Student: Which surface of the target does the binder cover?

Tutor: Mainly one face of a helix, where acidic side chains lie among hydrophobic ones, with a strand nearby. The target is a ParE-like toxin domain protein from a bacterial type II toxin-antitoxin system, and the binder is a nanobody. Every structure and outcome here comes from computation rather than experiment.

Student: Here is the target: MKIFQMMRFKNYAKKLPRHFQQVVLDAVEDIMANPDAGELKKGDLAGFRVHKFTMGRQLILMAYKVENDSLVLYQAGPHENFYKNLKRYLKEIGG

And the starting nanobody: EVQLVESGGGLVEAGGSLRLSCVASGLTVSKYLMAWFRQVPGQEREFVSHISAIFGSTYYADSVKGRFTISRDNAKNAMYLQMNELKPDDTAVYYCAARRLGSSGGLEPESYAFWGQGTQVTVSS

The two are predicted to dock like this:
């Protein structure tokens, strides 16, 4: 198995309407096909990549890591406060 | 050169069924997000259904859900649309389309790189 969902990502995805859940699934497949497509982050978020995609008329960011041939999905959401929320989440889970 | 060739369109009475085929050359259908769109003259292309590359996940517009079934046959490098319980509102030109993986985009036609020529479906009342 090559995909893991952190709890924050999983909760975000399950709250979406079904057609948007499919958009998120399509975005995951895009990352699996090209894991280097996401922008590599530095500093406090070193090791994370962020992929952007459109959902409806909104730009959505998805933060992930590639670890030991596995894709780990951390967070998805709009750009506003995205990185602030991600940094807070990483502190909460001990990271 | 990539080519997508649709077939299977025609005239059918309401309540009837049709099966559309899309045969690809120059690309491998299992490596693309494959979709069906339709267009009525004077209107924008409307999303009908897609099948994802890696997971094979299918998704349908609400207007066709439960009546249409998308599938693919990797050995034949083809995608299909089984259309059951057809209605006059389903009358349109149906297009096969392919979107590259690893890019970003929604369900909009602008996300798709390759298109077929279209096949006419006409549903009489």

Numbering runs sequentially along each chain, not by an antibody scheme. How would binding shift if the binder took on S104D?

Tutor: It would probably not shift. Ser104, in the binder's CDR3 loop, grazes target His51 and Lys52. Aspartate only brushes Lys52, forming no salt bridge, and binder Ser57 loses its hydrogen bond to target Gln22. The starting design stays.

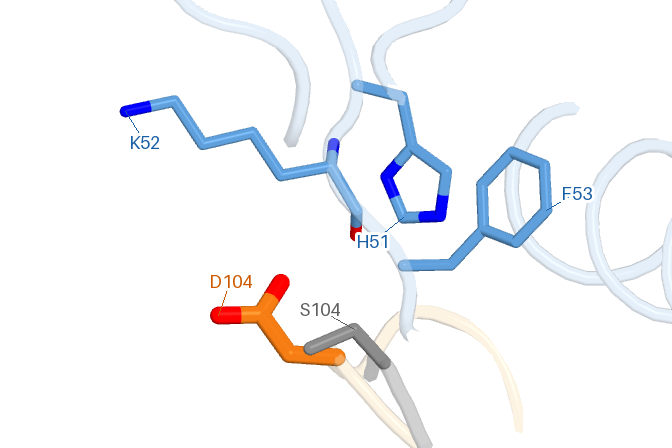
S104D near His51, Lys52 and Phe53, with the old side chain gray, the new one orange and target residues blue. In every panel, a dashed line is a polar contact in that particular model; the discussion ignores those that don't recur across predictions.

Student: Does the I54K variant lose affinity?

Tutor: Yes, a large loss is predicted. Ile54 in CDR2 rests against target Glu29 and Met32, and its backbone hydrogen-bonds to Glu29. The lysine variant cannot be placed reliably. Despite the nearby acid, hydrophobic packing may matter more here than charge.

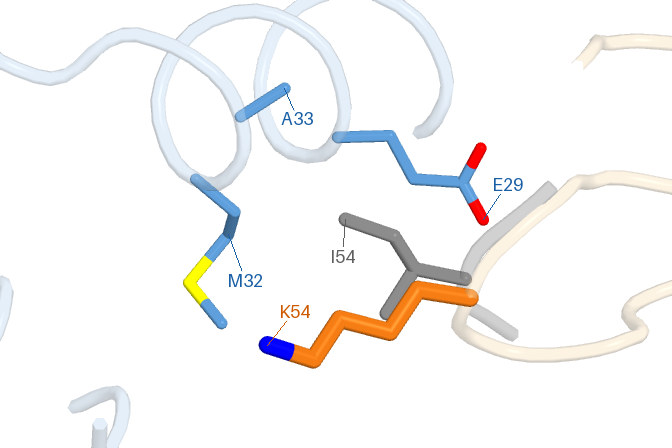
I54K beside target Glu29, Met32 and Ala33.

Student: Say whether L33V raises binding.

Tutor: It doesn't; predicted binding falls sharply. Leu33 in CDR1 leans on target Asp26. With valine, no trustworthy arrangement emerges, perhaps because the shorter side chain cannot reach the helix.

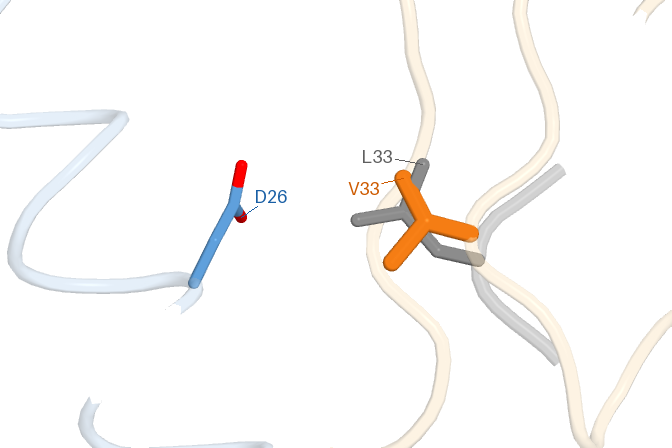
L33V beside target Asp26.

Student: What would G102R do to binding?

Tutor: It would likely weaken it greatly. Gly102 in CDR3 hydrogen-bonds through its backbone to target Asp30. Arginine offers a complementary charge, but the complex becomes uncertain, suggesting that so long a side chain fits poorly.

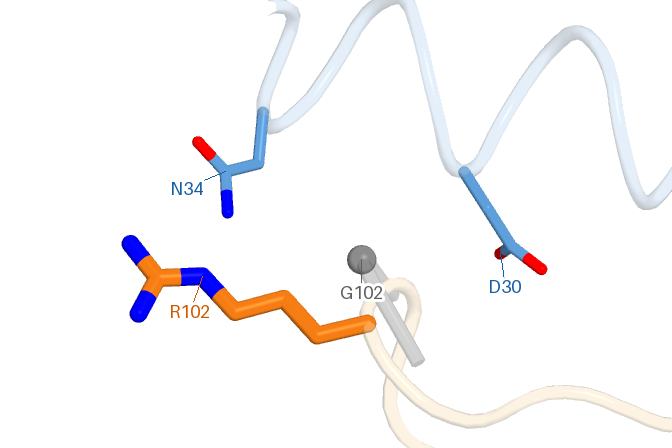
G102R near target Asp30 and Asn34.

Student: Does S103P cost affinity?

Tutor: Yes, the prediction is weaker. Binder Ser103 only skims target Asp30 and His51, so its contacts explain little, and the variant has no dependable placement. Proline removes a hydroxyl and a backbone NH and may distort CDR3. The start remains the best design so far.

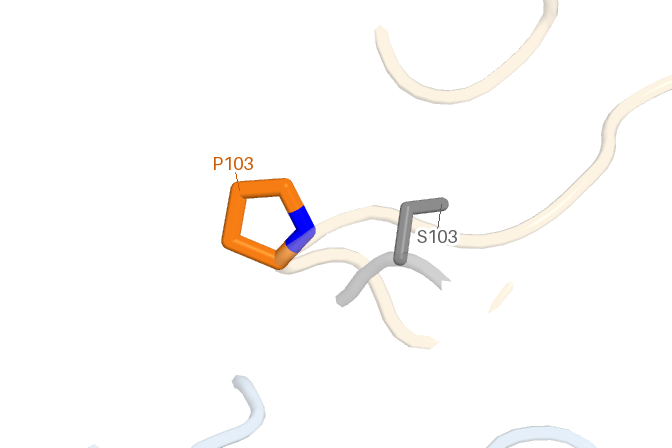
S103P laid onto the earlier design's pose, with no target residue close enough to draw.

Student: Say whether L33H and L107F together raise binding.

Tutor: They do, by a large predicted margin. Where Leu33 meets only target Asp26, histidine also contacts Glu29 and hydrogen-bonds to Asp30. In CDR3, phenylalanine keeps Leu107's contact with target Val23 and adds Gln22. Binder Arg99 also moves its salt bridge from Asp30 to Asp26.

A hydrogen-bonding ring plausibly suits the acidic patch, while a broad hydrophobic ring covers more helix, though this round cannot divide the credit. Both swaps carry forward.

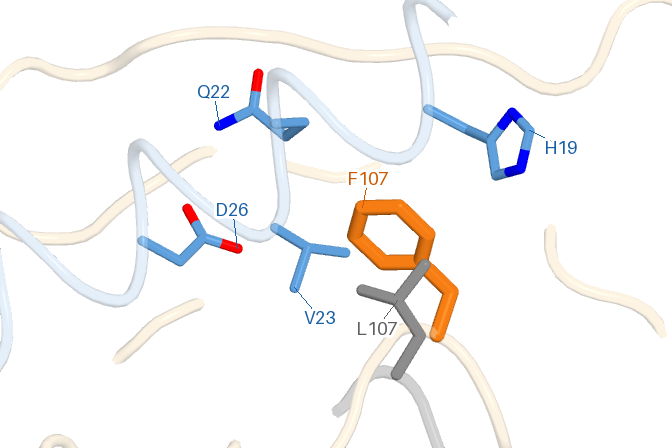
L107F among target His19, Gln22, Val23 and Asp26.

Student: How would binding respond to H33N with T58D?

Tutor: It would likely be far weaker, so neither is kept. Binder His33 engages target Asp26, Glu29 and Asp30, while the backbone of Thr58 in CDR2 bonds to target Arg18. The variant's position is unresolved, and either swap could be responsible.

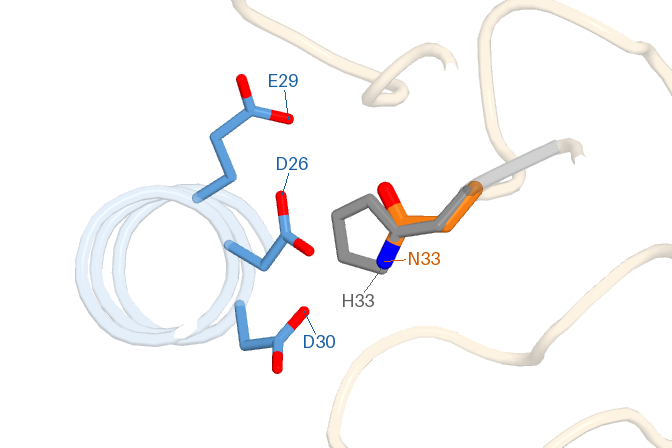
H33N laid onto the earlier design's pose, by target Asp26, Glu29 and Asp30.

Student: Does the variant with F55I and G102K lose affinity?

Tutor: Yes, much of its modelled affinity goes. Phe55 in CDR2 covers target Leu25, Glu29 and Met32, whereas isoleucine retains only the packing and backbone bond with Glu29. Lys102 hardly meets target Asp30, losing glycine's backbone bond.

Binder Ile54 and Leu101 gain contacts with target Ala33 and Asp30, respectively, but binder Phe107 leaves Val23. Lost hydrophobic cover and a disturbed CDR3 could both contribute. The pair is dropped.

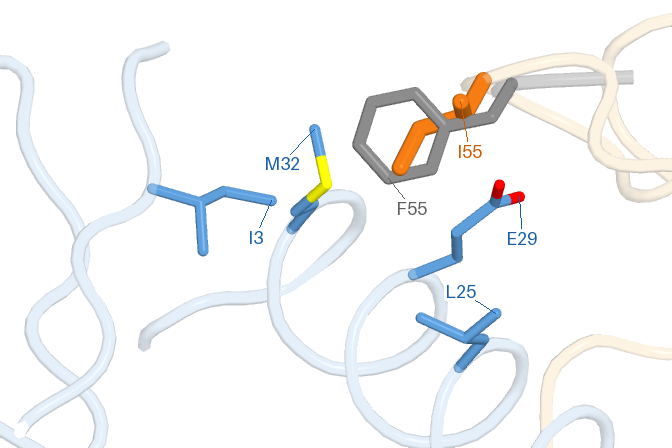
F55I with target Ile3, Leu25, Glu29 and Met32.

Student: Tell me whether Y59L raises binding.

Tutor: It does, in the prediction. Tyrosine and leucine at this CDR2 position both lie against target Arg18, His19 and Gln22, so the contacts don't explain the gain. A smaller hydrophobic side chain may simply fit more comfortably. Leu59 joins the best design so far.

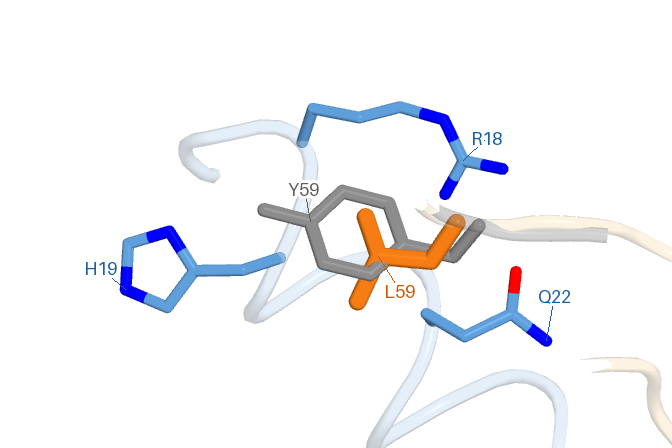
Y59L against target Arg18, His19 and Gln22.

Student: How would binding shift with H33N and Y112F?

Tutor: It would probably drop steeply. Tyr112 in CDR3 has no lasting contact with the target, whereas binder His33 sits on the acidic patch. That makes H33N the likelier cause, but the swaps come together and yield no reliable complex. Neither stays.

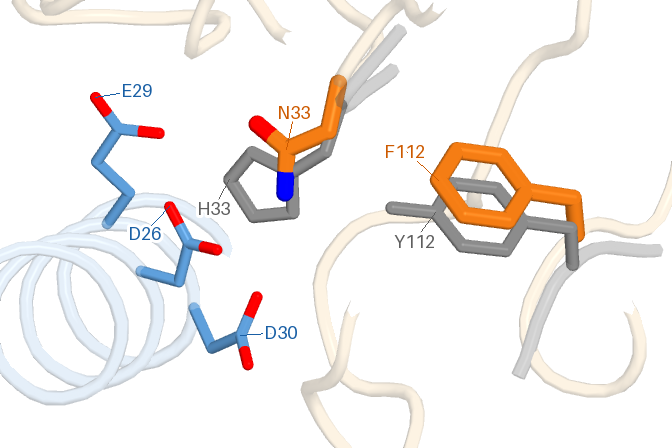
H33N and Y112F, with target Asp26, Glu29 and Asp30.

Student: Does F55Y lose affinity?

Tutor: No, predicted affinity is about preserved. Tyrosine keeps the backbone bond to target Glu29 and the packing against Glu29 and Met32, though it gives up Leu25. Either aromatic ring seems to serve, and the binder keeps Phe55.

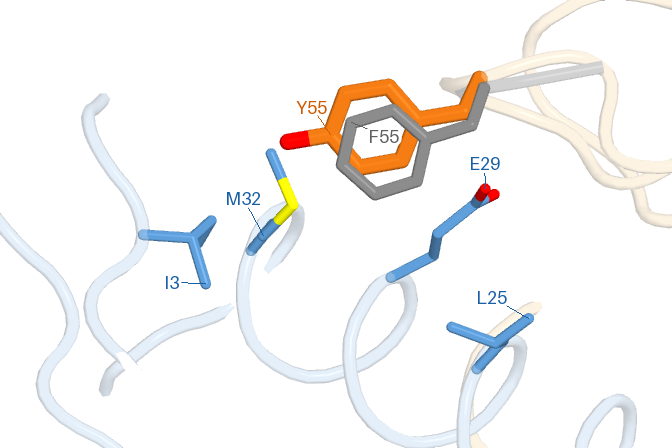
F55Y with target Ile3, Leu25, Glu29 and Met32.

Student: Say whether G102P strengthens binding.

Tutor: It does, as computed. Proline has no backbone NH to donate, and it trades glycine's hydrogen bond for packing against target Asp30. Next door, binder Ser103 now bonds to Asp30 through both backbone and side chain, and binder His33 gains a bond to the backbone of target Asp26.

The compact ring may hold CDR3 in a useful shape, which long, flexible arginine or lysine would not. Pro102 carries forward.

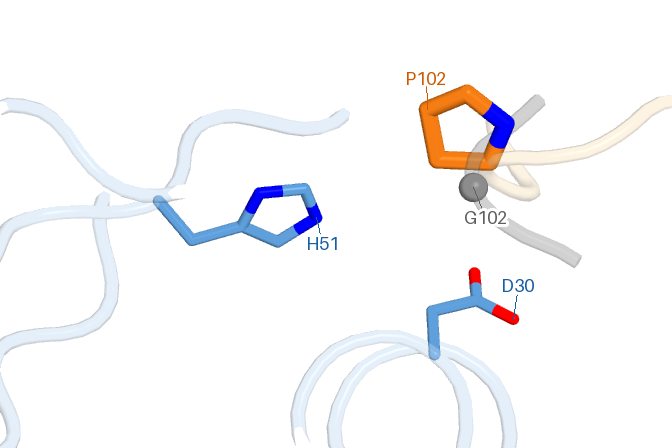
G102P near target Asp30 and His51.

Student: What happens to binding with S52N and L59Q?

Tutor: It would likely weaken a great deal. Ser52 in CDR2 hydrogen-bonds to target Glu29, and binder Leu59 lies along Arg18, His19 and Gln22. No convincing placement is found for the variant. Asparagine might crowd the first site, or glutamine pack poorly at the second. Both are set aside.

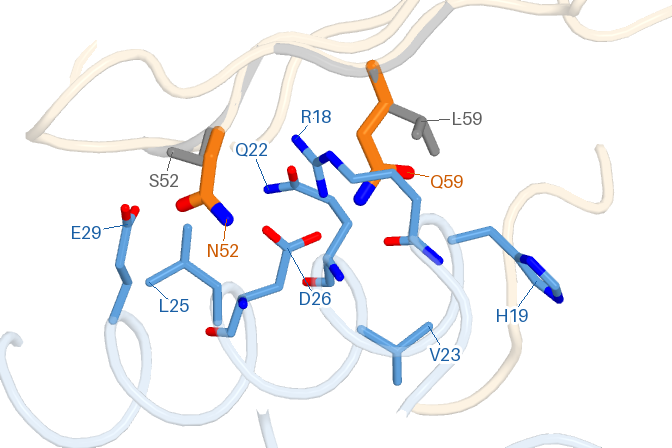
S52N and L59Q laid onto the earlier design's pose, along target residues including Arg18, His19, Gln22 and Glu29.

Student: Does H33N alone lose affinity?

Tutor: Yes, the expected loss is large. Histidine contacts target Asp26 and Glu29 and hydrogen-bonds to Asp30 and the Asp26 backbone. Asparagine merely grazes Asp26 and Glu29. Binder His50 also loses its bond to target Gln22, and binder Ser104 and Gly105 lose theirs to the backbone of target Thr54, although binder Phe55 gains contact with Val28.

This swap could therefore account for both earlier losses involving it. Polarity alone seems insufficient without the ring's reach and shape. His33 stays.

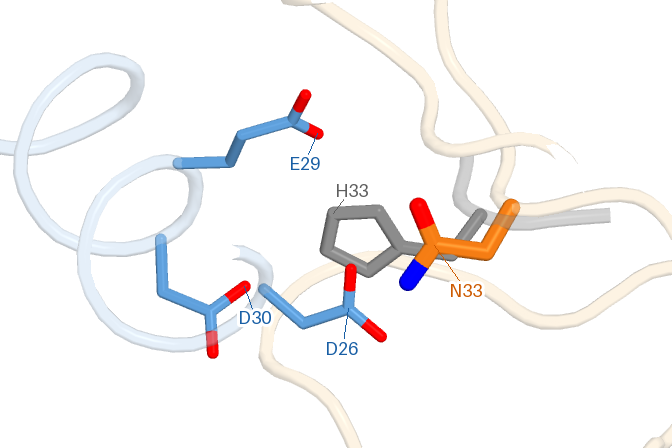
H33N facing target Asp26, Glu29 and Asp30.

Student: Say whether F107M raises binding.

Tutor: It doesn't; it lowers predicted binding. Phenylalanine covers target Gln22 and Val23, while methionine meets His19 and Gln22. Elsewhere in CDR3, Ser103 loses its side-chain bond to target Asp30, Gly105 releases Thr54, and Ser104 holds Thr54 by its backbone instead of its side chain. Binder Pro102 gains contact with target Ala37, apparently too little to compensate. The ring may help seat the whole loop.

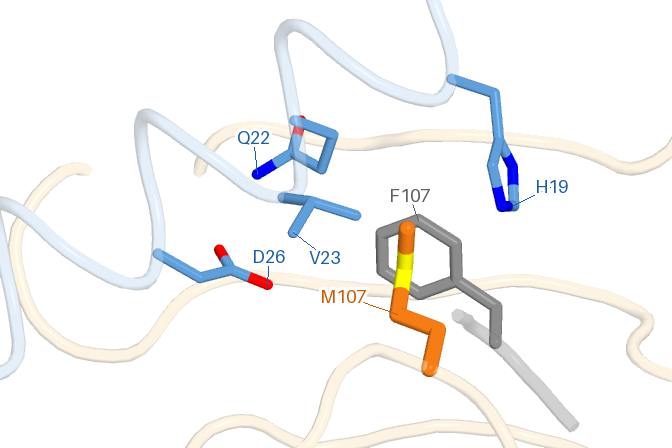
F107M among target His19, Gln22, Val23 and Asp26.

Student: How would binding change with F107S?

Tutor: It would likely fall a long way. The variant's arrangement is uncertain, but small, polar serine presumably cannot replace the ring's cover over target Gln22 and Val23. The binder keeps Phe107.

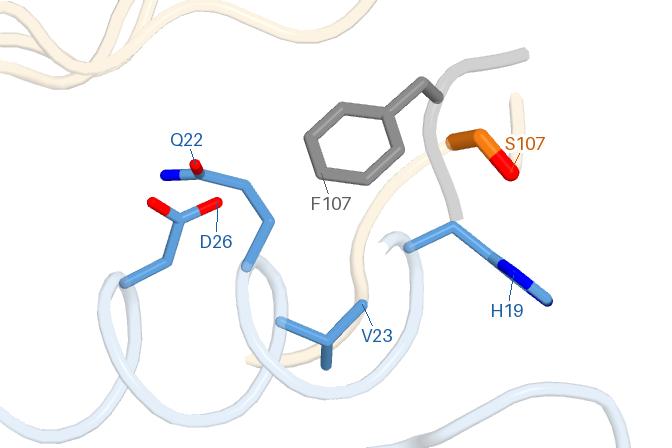
F107S among target His19, Gln22, Val23 and Asp26.

Student: Does combining L59H and F107Y lose affinity?

Tutor: Yes, heavily, according to the prediction. Both swaps add polar groups where hydrophobic binder residues meet the helix: Leu59 at target Arg18, His19 and Gln22, and Phe107 at Gln22 and Val23. Burying those groups may be costly, but without a dependable structure or separate variants, neither can be singled out. Both are dropped.

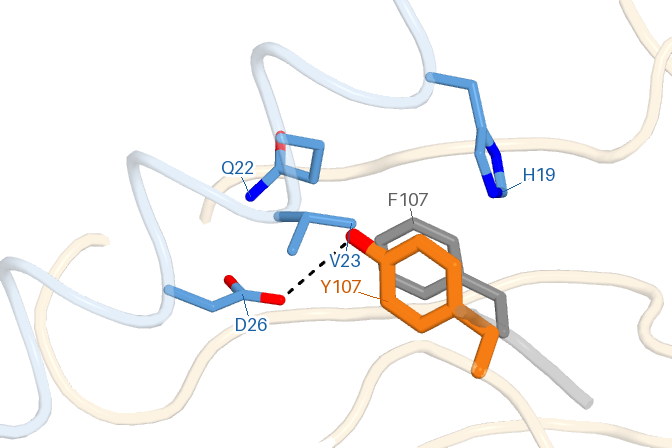
F107Y among target His19, Gln22, Val23 and Asp26.

Student: Which design comes out best overall?

Tutor: The one from round twelve, carrying L33H, Y59L, G102P and L107F. It is predicted to bind far better than the start, and its interface is modelled with confidence.

Its sequence is: EVQLVESGGGLVEAGGSLRLSCVASGLTVSKYHMAWFRQVPGQEREFVSHISAIFGSTLYADSVKGRFTISRDNAKNAMYLQMNELKPDDTAVYYCAARRLPSSGGFEPESYAFWGQGTQVTVSS

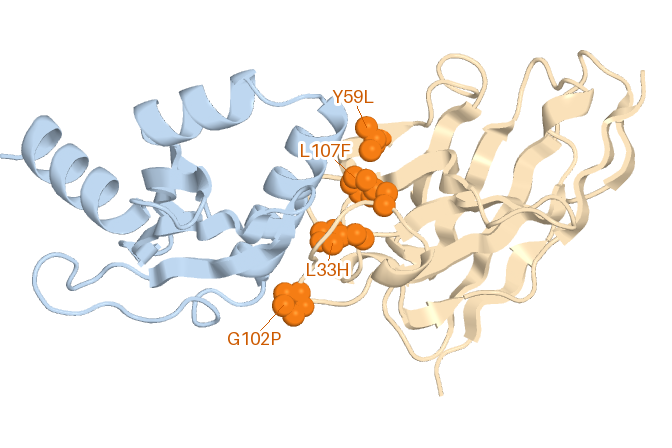
The whole final complex, with the target pale blue, the binder pale orange and side chains that differ from the start as orange spheres.

Student: What does this target want from a binder?

Tutor: The predictions favor well-placed hydrogen-bond donors facing target Asp26, Glu29 and Asp30. Binder His33 spans all three, supported by His50, Ser52, Ser103, the CDR2 backbone and Arg99's salt bridge.

Around these, they favor hydrophobic binder residues: Ile54 and an aromatic ring at 55 by target Met32, leucine at 59 by Arg18 and His19, and phenylalanine at 107 over Gln22 and Val23. Proline is preferred at 102, in a loop that also bonds to the target's strand at Thr54.

They disfavor valine or asparagine at 33, methionine or serine at 107, and proline at 103. Lysine at 54 and arginine at 102 fare poorly too, so even on this acidic surface, fit appears to count for more than added positive charge.